# Designing a minibinder for a Hymenobacter DUF1018 protein

The target is a DUF1018 domain-containing protein from Hymenobacter.

Target sequence: MNPIQPAQLKVLHLLLKECDLVEMKTTLVGSFTSHRATSSKDMTEYEAQCLVDYLKAEHNGRCKKMRGKIIHYLTLLGYVLNDQTPDWRRINEFVKAIGSNNPRKVQLNFLYHSELPKVVSQVEAMYKHEIKRLKP

Starting binder sequence: MTVEELLREMKKGPDNLIDLVDLYMEVEEVARQNPSEEEKKEIKKEVEKLLKKSGKDFFDELKEIEKEIEEEDE

Folding the sequences together gives this model.
């Protein structure tokens, strides 16, 4: 029997915030403790790791969809290599230079879940504008 | 994970938030294994490098979360 570790507790709360699941904490703790507990501090190390792993996967899934849209629109706008695969160098230079939608000037994969929707909207708008310009 | 393995992973650097989470948890796990004073110094050195490059916002958020947990009387 090992109790939840301090690092697990902090990471658990970070991931809940990044997944927009803070309101679901009590429910998730209950599910992962077979309804024994309602507080994260009462989880075992094993139970907490399972929940952390679940939240890591949830975060990745949520962000992957939005990052995929950003990449998709940028490749449609010509951010590709000669073989038509994404030009990651140019994509990340664009993302870092976005200004107010990325004030931290980080690469695409370091954008938080909360930051991604604004970038998606910006590249989507850029693509739609370019399509209208080309089809009078 | 050993101290040497951890140091190698830290020198590669993270590519995303989840990599940062994984590195943080491994640092805490290795710290619980009572590393030598030399090993502790090397780990601290690599953490400081990470803070300078790309990790500062992550660790600042963890500090804020620690305060929130303590205030939340759970």
């Amino acid at each position: 029997m090992n109790p939840i570790q301090p690092a697990q507790l902090k990471v658990l709360h970070l991931l809940l915030k990044e997944c927009d699941l803070v309101e679901m904490k009590t429910t998730l703790v209950g599910s992962f403790t077979s309804h024994r507990a309602t507080s994260s501090k009462d989880m075992t190390e094993y139970e907490a790791q399972c929940l952390v792993d679940y939240l890591k996967a949830e975060h990745n899934g949520r962000c992957k969809k939005m990052r995929g849209k950003i990449i998709h629109y940028l490749t449609l706008l010509g951010y590709v290599l000669n073989d038509q695969t994404p030009d990651w160098r140019r994509i990340n230079e664009f993302v870092k230079a976005i200004g107010s939608n990325n004030p931290r000037k980080v690469q695409l994969n370091f954008l938080y879940h909360s930051e991604l929707p604004k970038v998606v909207s910006q590249v989507e708008a850029m693509y739609k504008h370019e399509i209208k310009r080309l089809k009078p | 994970m050993t101290v040497e393995e951890l140091l190698r992973e830290m020198k590669k650097g993270p590519d995303n938030l989840i990599d940062l989470v994984d590195l943080y948890m491994e640092v805490e796990e290795v710290a619980r294994q009572n590393p030598s004073e030399e090993e502790k110094k090397e780990i601290k050195k690599e953490v400081e490098k990470l803070l300078k490059k790309s990790g500062k916002d992550f660790f600042d958020e963890l500090k804020e979360i620690e305060k929130e947990i303590e205030e939340e009387d759970e």

All structures and outcomes here are computed by a prediction model, and real binding may differ.

## Helix 2 and the loop before it

What does V21W/Y24E/R32N do to the binder's second helix? Predicted binding is greatly reduced, and the model cannot place the binder with confidence. Originally, V21 and Y24 rest on target V11, Y24 also touches target A7 and hydrogen-bonds to K10, and R32 lies against target Q5. A bulky ring and a negative charge may suit this small nonpolar patch poorly, but the three replacements cannot be judged separately.

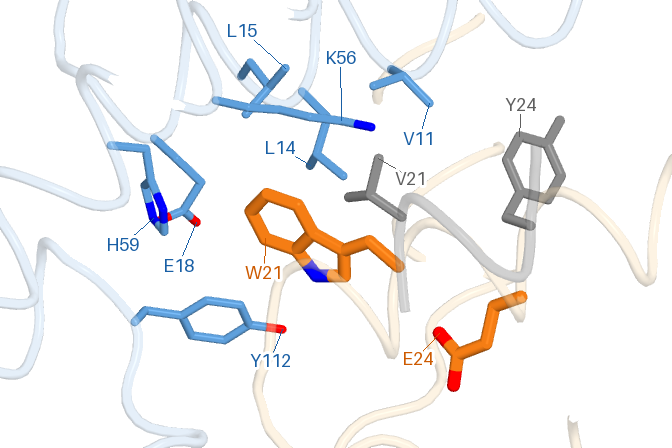
V21W and Y24E near target V11, L14 and L15, with old side chains gray, new ones orange and target residues blue. Here and below, any dashes link polar atoms that lie close in one sampled model; the text counts only contacts that most of the models share.

How does N16V fare in the preceding loop? This variant is far inferior by the score. Valine touches target N109 just as asparagine does, while the distant binder R32 loses target Q5. The contacts explain little, though a branched, nonpolar residue may disturb the shape of the loop.

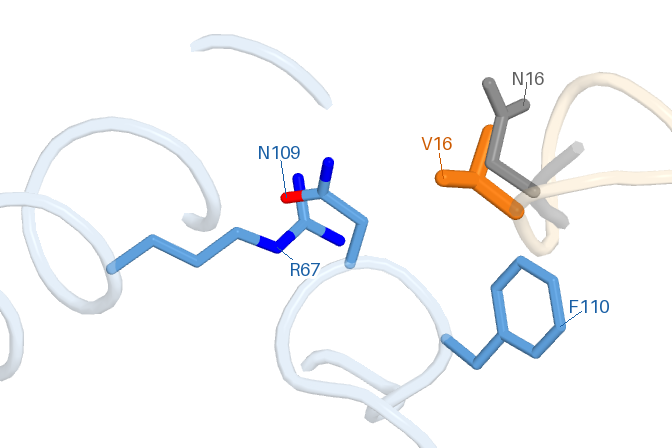
N16V with target R67, N109 and F110.

What about P14V, in the same loop? Predicted binding is reduced. Both proline and valine lie against target F110, and elsewhere a few contacts are gained and one is lost. Proline restricts the backbone, so its contribution may be to hold the loop in position.

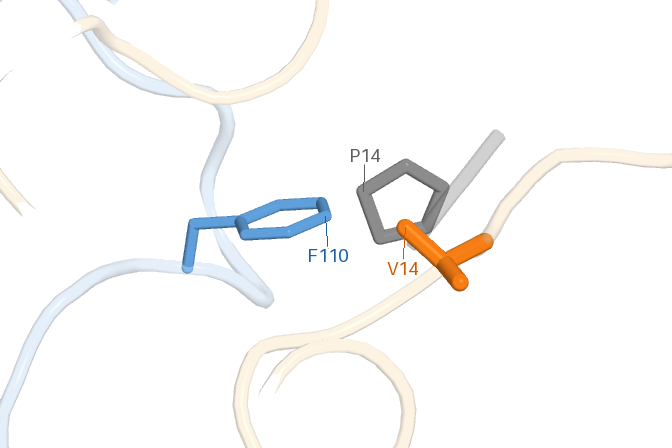
P14V beside target F110.

What happens with L17F, early in helix 2? Predicted binding is essentially unchanged. Phenylalanine keeps leucine's contacts with target H59 and Y112, reaches target L14 and L15, and makes a backbone hydrogen bond with target N109. The site appears to have room for a ring, yet the added contacts bring no advantage, and leucine stays.

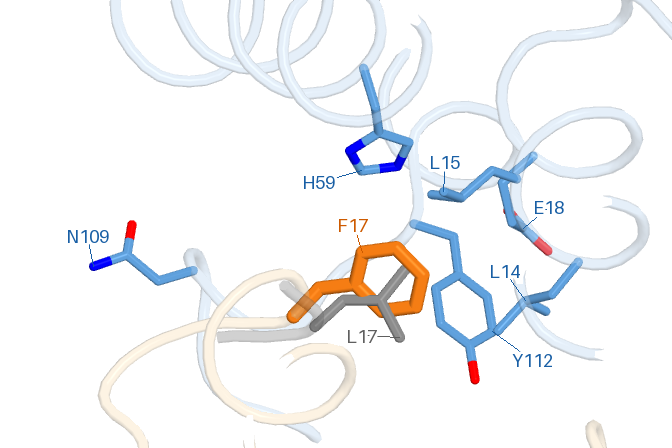
L17F among target L14, L15, H59, N109 and Y112.

Where does E28T/R32Q/E68D, spread over helices 2 and 4, leave the design? It is inferior by the score. T28 still touches target A7, but Q32 only grazes target Q5, and D68 lacks the salt bridge that E68 makes with target K17. All three side chains are shorter, so lost reach is a plausible cause, though none is tested alone.

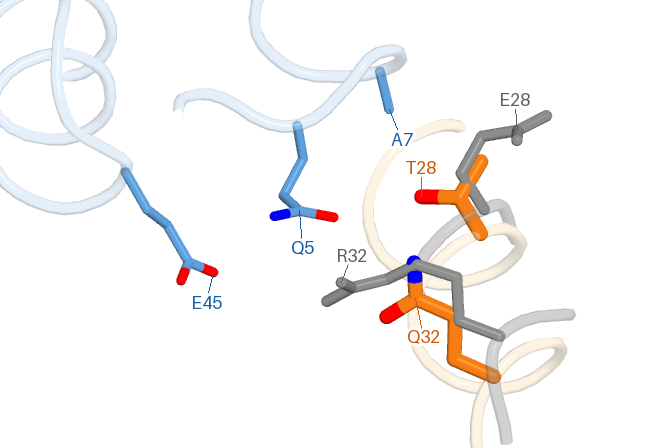
R32Q and E28T near target Q5, A7 and E45.

Back in helix 2, what follows from L17N? Predicted binding is sharply reduced, with no reliable binding arrangement found. Leucine sits against the rings of target H59 and Y112, where phenylalanine is also accepted. Asparagine is close to leucine in size but polar, which suggests that this site needs a hydrophobic side chain.

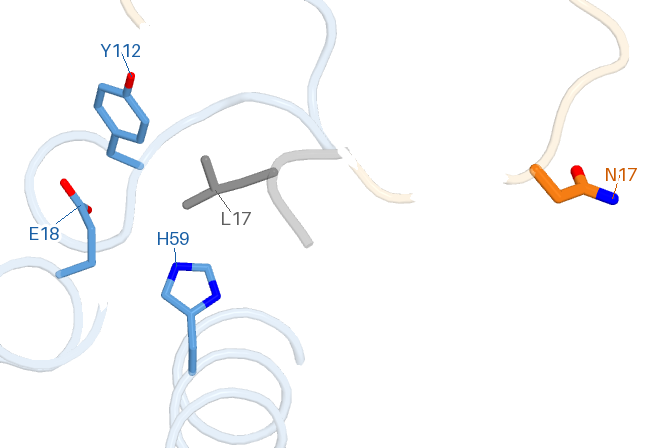
L17N, laid onto the earlier design's pose, with target E18, H59 and Y112.

## Helix 4 and binder position 17

How does the fourth helix respond to F58V/I65K/I69M? The variant is much inferior by the score, and the binder shifts on the target. Before, F58 touches target L14, while I65 and I69 together cover target L9, K10, H13, L14 and K17. Afterwards, V58 meets target Y112, and neither K65 nor M69 holds a lasting contact. Binder V21 also leaves target V11. These hydrophobic residues probably help seat the binder, although their individual shares are unknown.

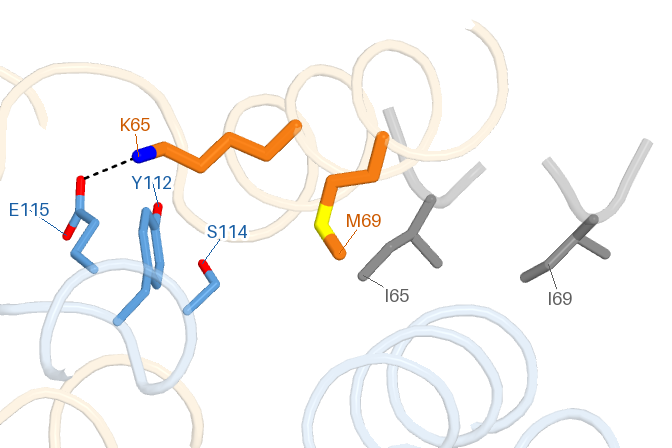
I65K and I69M near target Y112, S114 and E115, with the old binder laid onto the new pose.

What comes of L17F/M25D/D57K, in helix 2 and the loop before helix 4? Predicted binding is severely reduced, and the binder's placement becomes uncertain. L17F alone is neutral, so suspicion falls on the other two. M25D puts a charge where methionine lies against target Q8 and V11, and D57K turns the salt-bridge partner of target R104 positive. Either or both could be responsible.

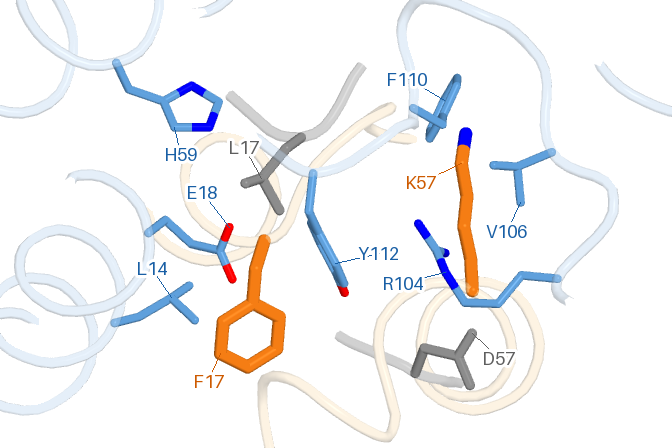
L17F and D57K, laid onto the earlier design's pose, with target H59, R104, F110 and Y112.

What does I69F do on its own in helix 4? It leaves predicted binding reduced. Isoleucine touches target L9, K10 and H13, whereas phenylalanine keeps only H13. Binder Y24 and I65 lose their contacts with target K10 too. The flat ring seems to fit this surface less well than a compact, branched chain.

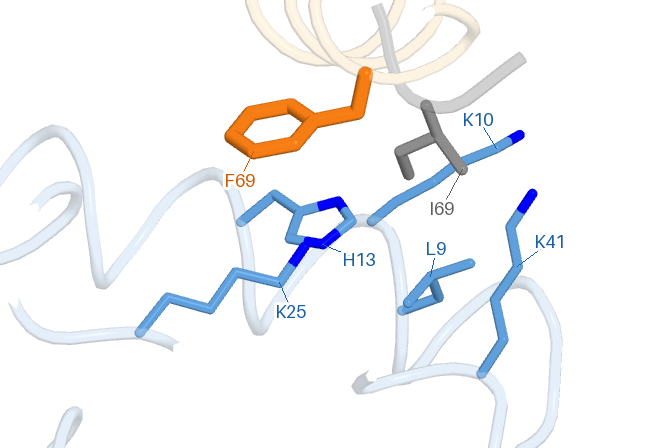
I69F with target L9, K10 and H13.

And L17I, which exchanges leucine for its isomer? Predicted binding is improved, and this becomes the best design so far. Isoleucine gives up target H59, keeps Y112, adds F110 and makes a backbone hydrogen bond with N109. Binder E61 also gains target Y112 while losing its salt bridge to K17. Phenylalanine makes the same backbone bond without benefit, so the gain more likely reflects how isoleucine's shape fits this target loop.

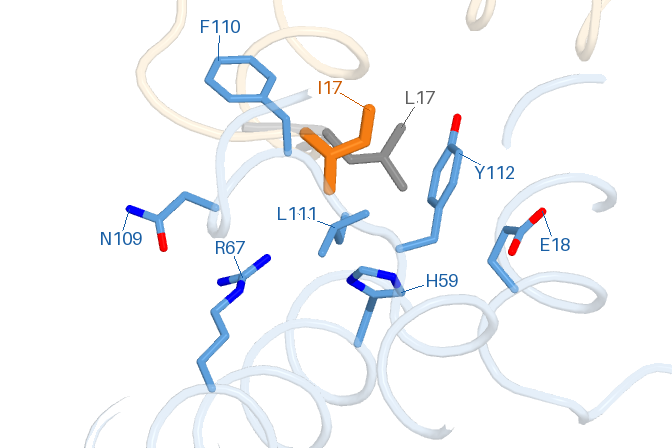
L17I with target H59, N109, F110 and Y112.

With I17 in place, what is the effect of I65Y in helix 4? By the score, it is far inferior. Tyrosine keeps target H13 and L14 but trades K10 for K17, and binder F58 and E61 both lose target L14. The larger ring may hold the helix away from that leucine, weakening the packing around it.

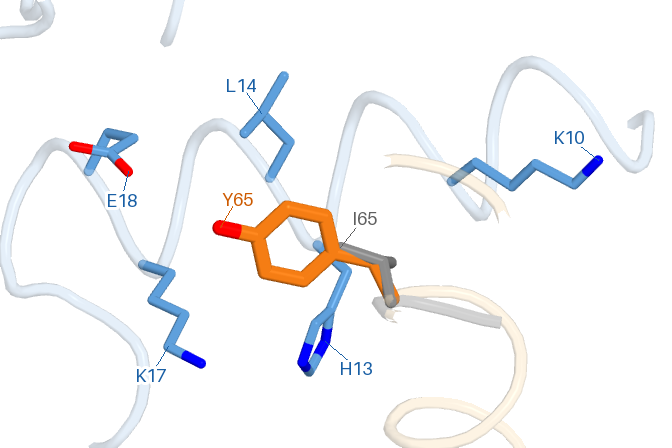
I65Y among target K10, H13, L14 and K17.

## Helices 3 and 4 and the binder's tail

How does S54Y/E61R/E74Q, in helix 3, helix 4 and the tail, compare? Predicted binding is improved, and all three replacements enter the best design so far. Y54 touches target F110 as serine does, but with an aromatic ring. E61 sits near the like-charged target E18, whereas R61 forms salt bridges with target E18 and E115 and still touches L14 and Y112, though it approaches the positive R104. Binder D57 gains a salt bridge to that arginine, and position 74 has no stable contact either way. The charge reversal is an appealing explanation, but it is not isolated.

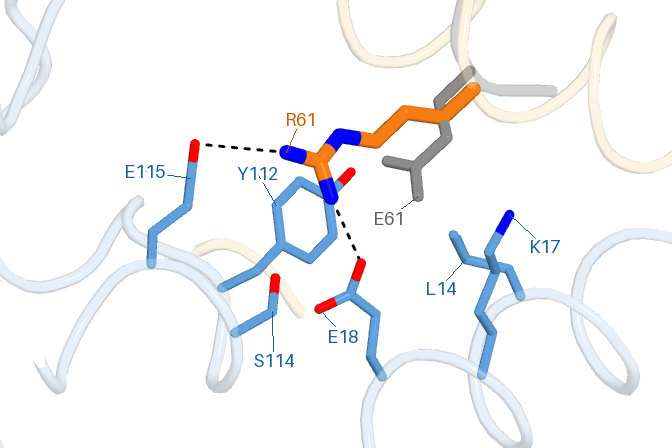
E61R with target L14, E18, Y112 and E115.

Does L62I, at the next position in helix 4, make a difference? Predicted binding is about the same, so leucine is retained. Both side chains lie against target K10, whose long carbon chain apparently accepts either shape.

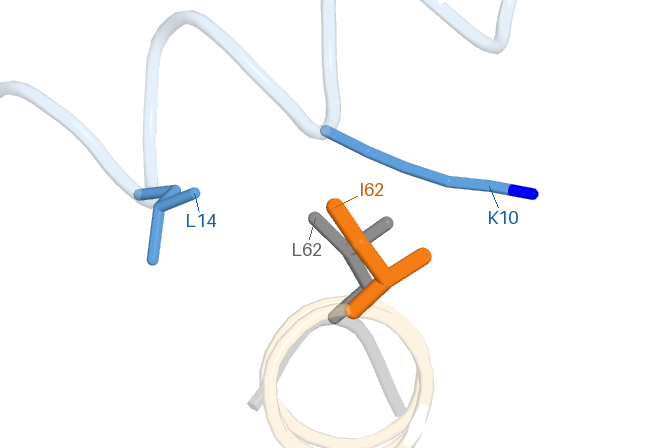
L62I beside target K10 and L14.

What about D73E, at the end of that helix? The variant is neither superior nor inferior by the score, and D73 stays. Glutamate still touches target K41 but loses aspartate's salt bridge to it, which suggests that this peripheral charge pair contributes little.

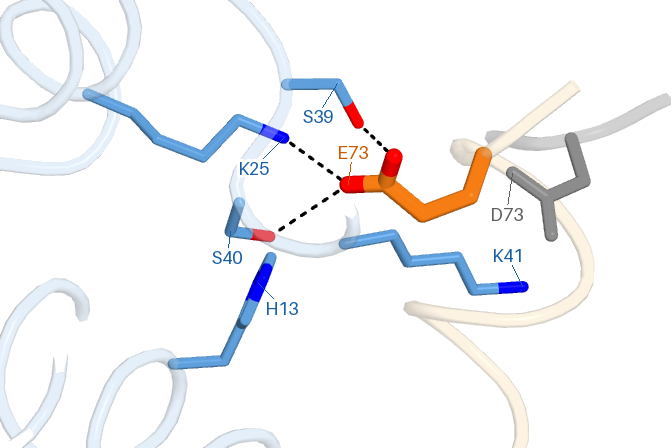
D73E near target K25, S40 and K41.

What happens when Y24R/R61K/I65K is applied across helices 2 and 4? Predicted binding is heavily reduced. R24 loses tyrosine's packing on target A7 and V11 and sits near the positive K10. K65 touches target H13 and L14 but lies close to another lysine, K17. K61 keeps the salt bridge to target E18 and loses the one to E115. Repulsion and lost packing probably outweigh the new salt bridges elsewhere, though no single replacement can be blamed.

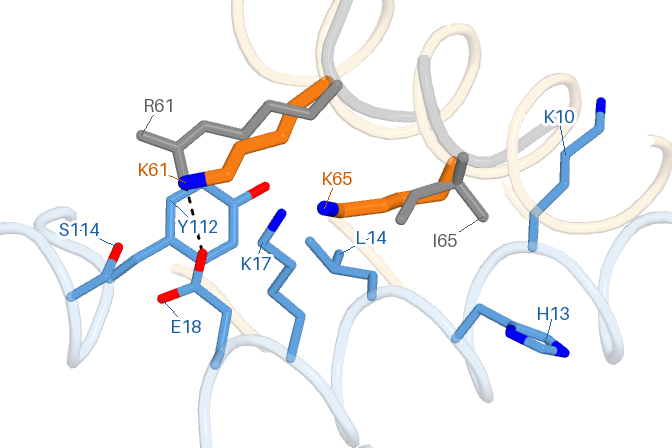
R61K and I65K with target H13, L14, K17, E18 and Y112.

## Loops and edges of the interface

What does N16S do in the loop before helix 2? It leaves predicted binding practically unchanged, and asparagine is kept. Serine maintains the contact with target N109. Since valine also does so and fares far worse, the loop may prefer a small polar residue without valine's branching.

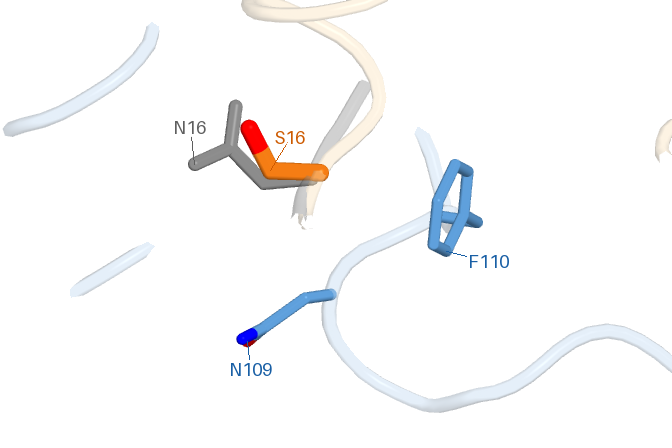
N16S beside target N109 and F110.

How does D73N, which removes a charge from the end of helix 4, turn out? It scores about level with the best design so far and is not adopted. Asparagine touches target K41 without a salt bridge. As with glutamate, the loss of that pairing seems to matter little.

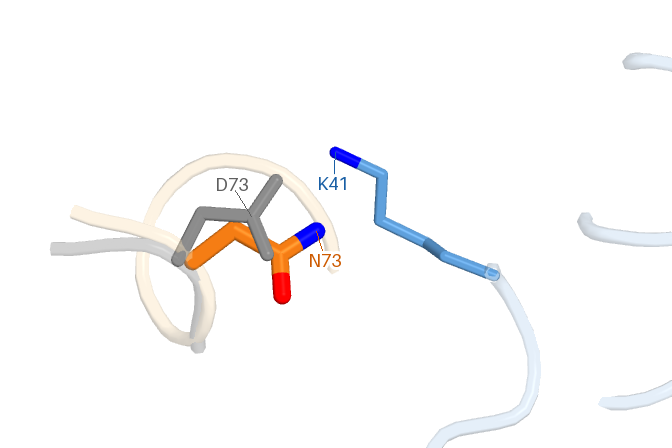
D73N beside target K41.

What results from G55D, in the loop between helices 3 and 4? This variant is superior by the score and becomes the best design so far. Glycine has no persistent target contact, while aspartate forms a salt bridge with target R104 and a hydrogen bond with Y112. Binder D57 loses R104, and binder R61 loses its bridge to target E115. One carboxylate that engages two target residues appears to be worth that exchange.

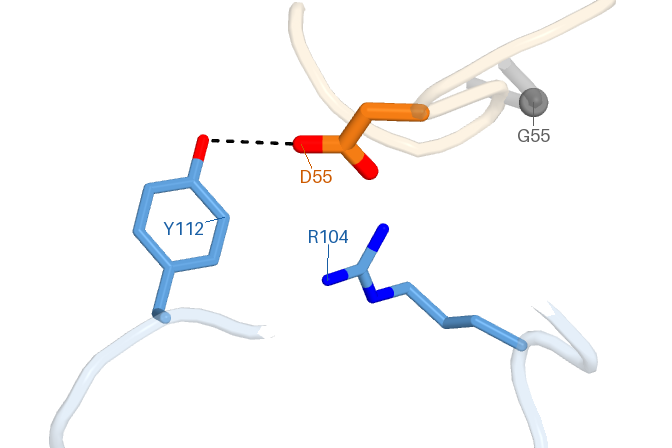
G55D with target R104 and Y112.

What does I18V change in helix 2? Predicted binding is little changed, so isoleucine remains. Valine touches the same target residues, K56, H59 and N60, and the extra carbon of isoleucine seems dispensable.

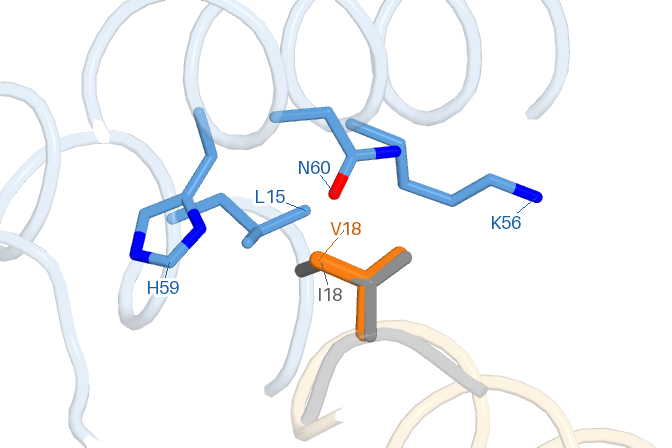
I18V with target K56, H59 and N60.

## The resulting design

The best design overall carries L17I/S54Y/G55D/E61R/E74Q. It is far superior to the start by the score, and its interface is predicted with confidence.

Final binder sequence: MTVEELLREMKKGPDNIIDLVDLYMEVEEVARQNPSEEEKKEIKKEVEKLLKKYDKDFFDRLKEIEKEIEEEDQ

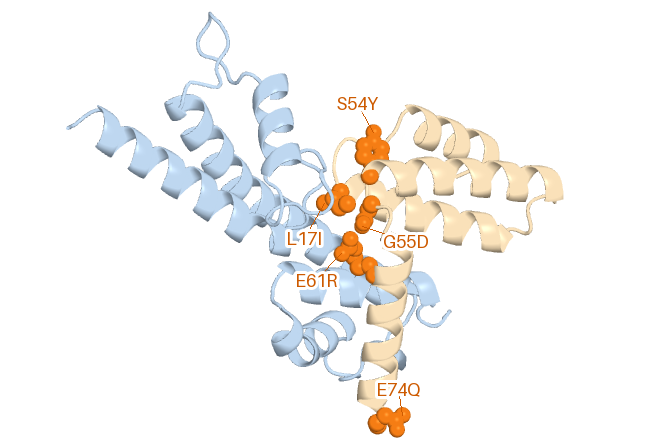
The final complex, with the target pale blue, the binder pale orange and side chains that differ from the start as orange spheres.

## What this target wants from a binder

The predictions favor hydrophobic packing along the target helix that runs through A7, K10, V11, H13 and L14. Binder V21, Y24 and M25 cover one side, and L62, I65 and I69 cover the other. Isoleucine is preferred to the aromatic rings tried at 65 and 69. Every variant with a charge at 24, 25 or 65 is much inferior, although each also carries other replacements.

At the target loop from R104 to Y112, the model favors a hydrophobic residue at binder position 17, with isoleucine best and polar asparagine to be avoided. It prefers proline to valine at 14, and asparagine or serine to valine at 16. Aspartate at 55 is favored, pairing with target R104 and Y112. Y54 against target F110 and R61 against target L14 and Y112 are supported only as part of a group.

The conservative replacements tried at binder positions 18, 62 and 73 leave predicted binding unchanged. Across these variants, the predictions favor side chains that match the local shape and charge, and extra contacts alone do not ensure a gain.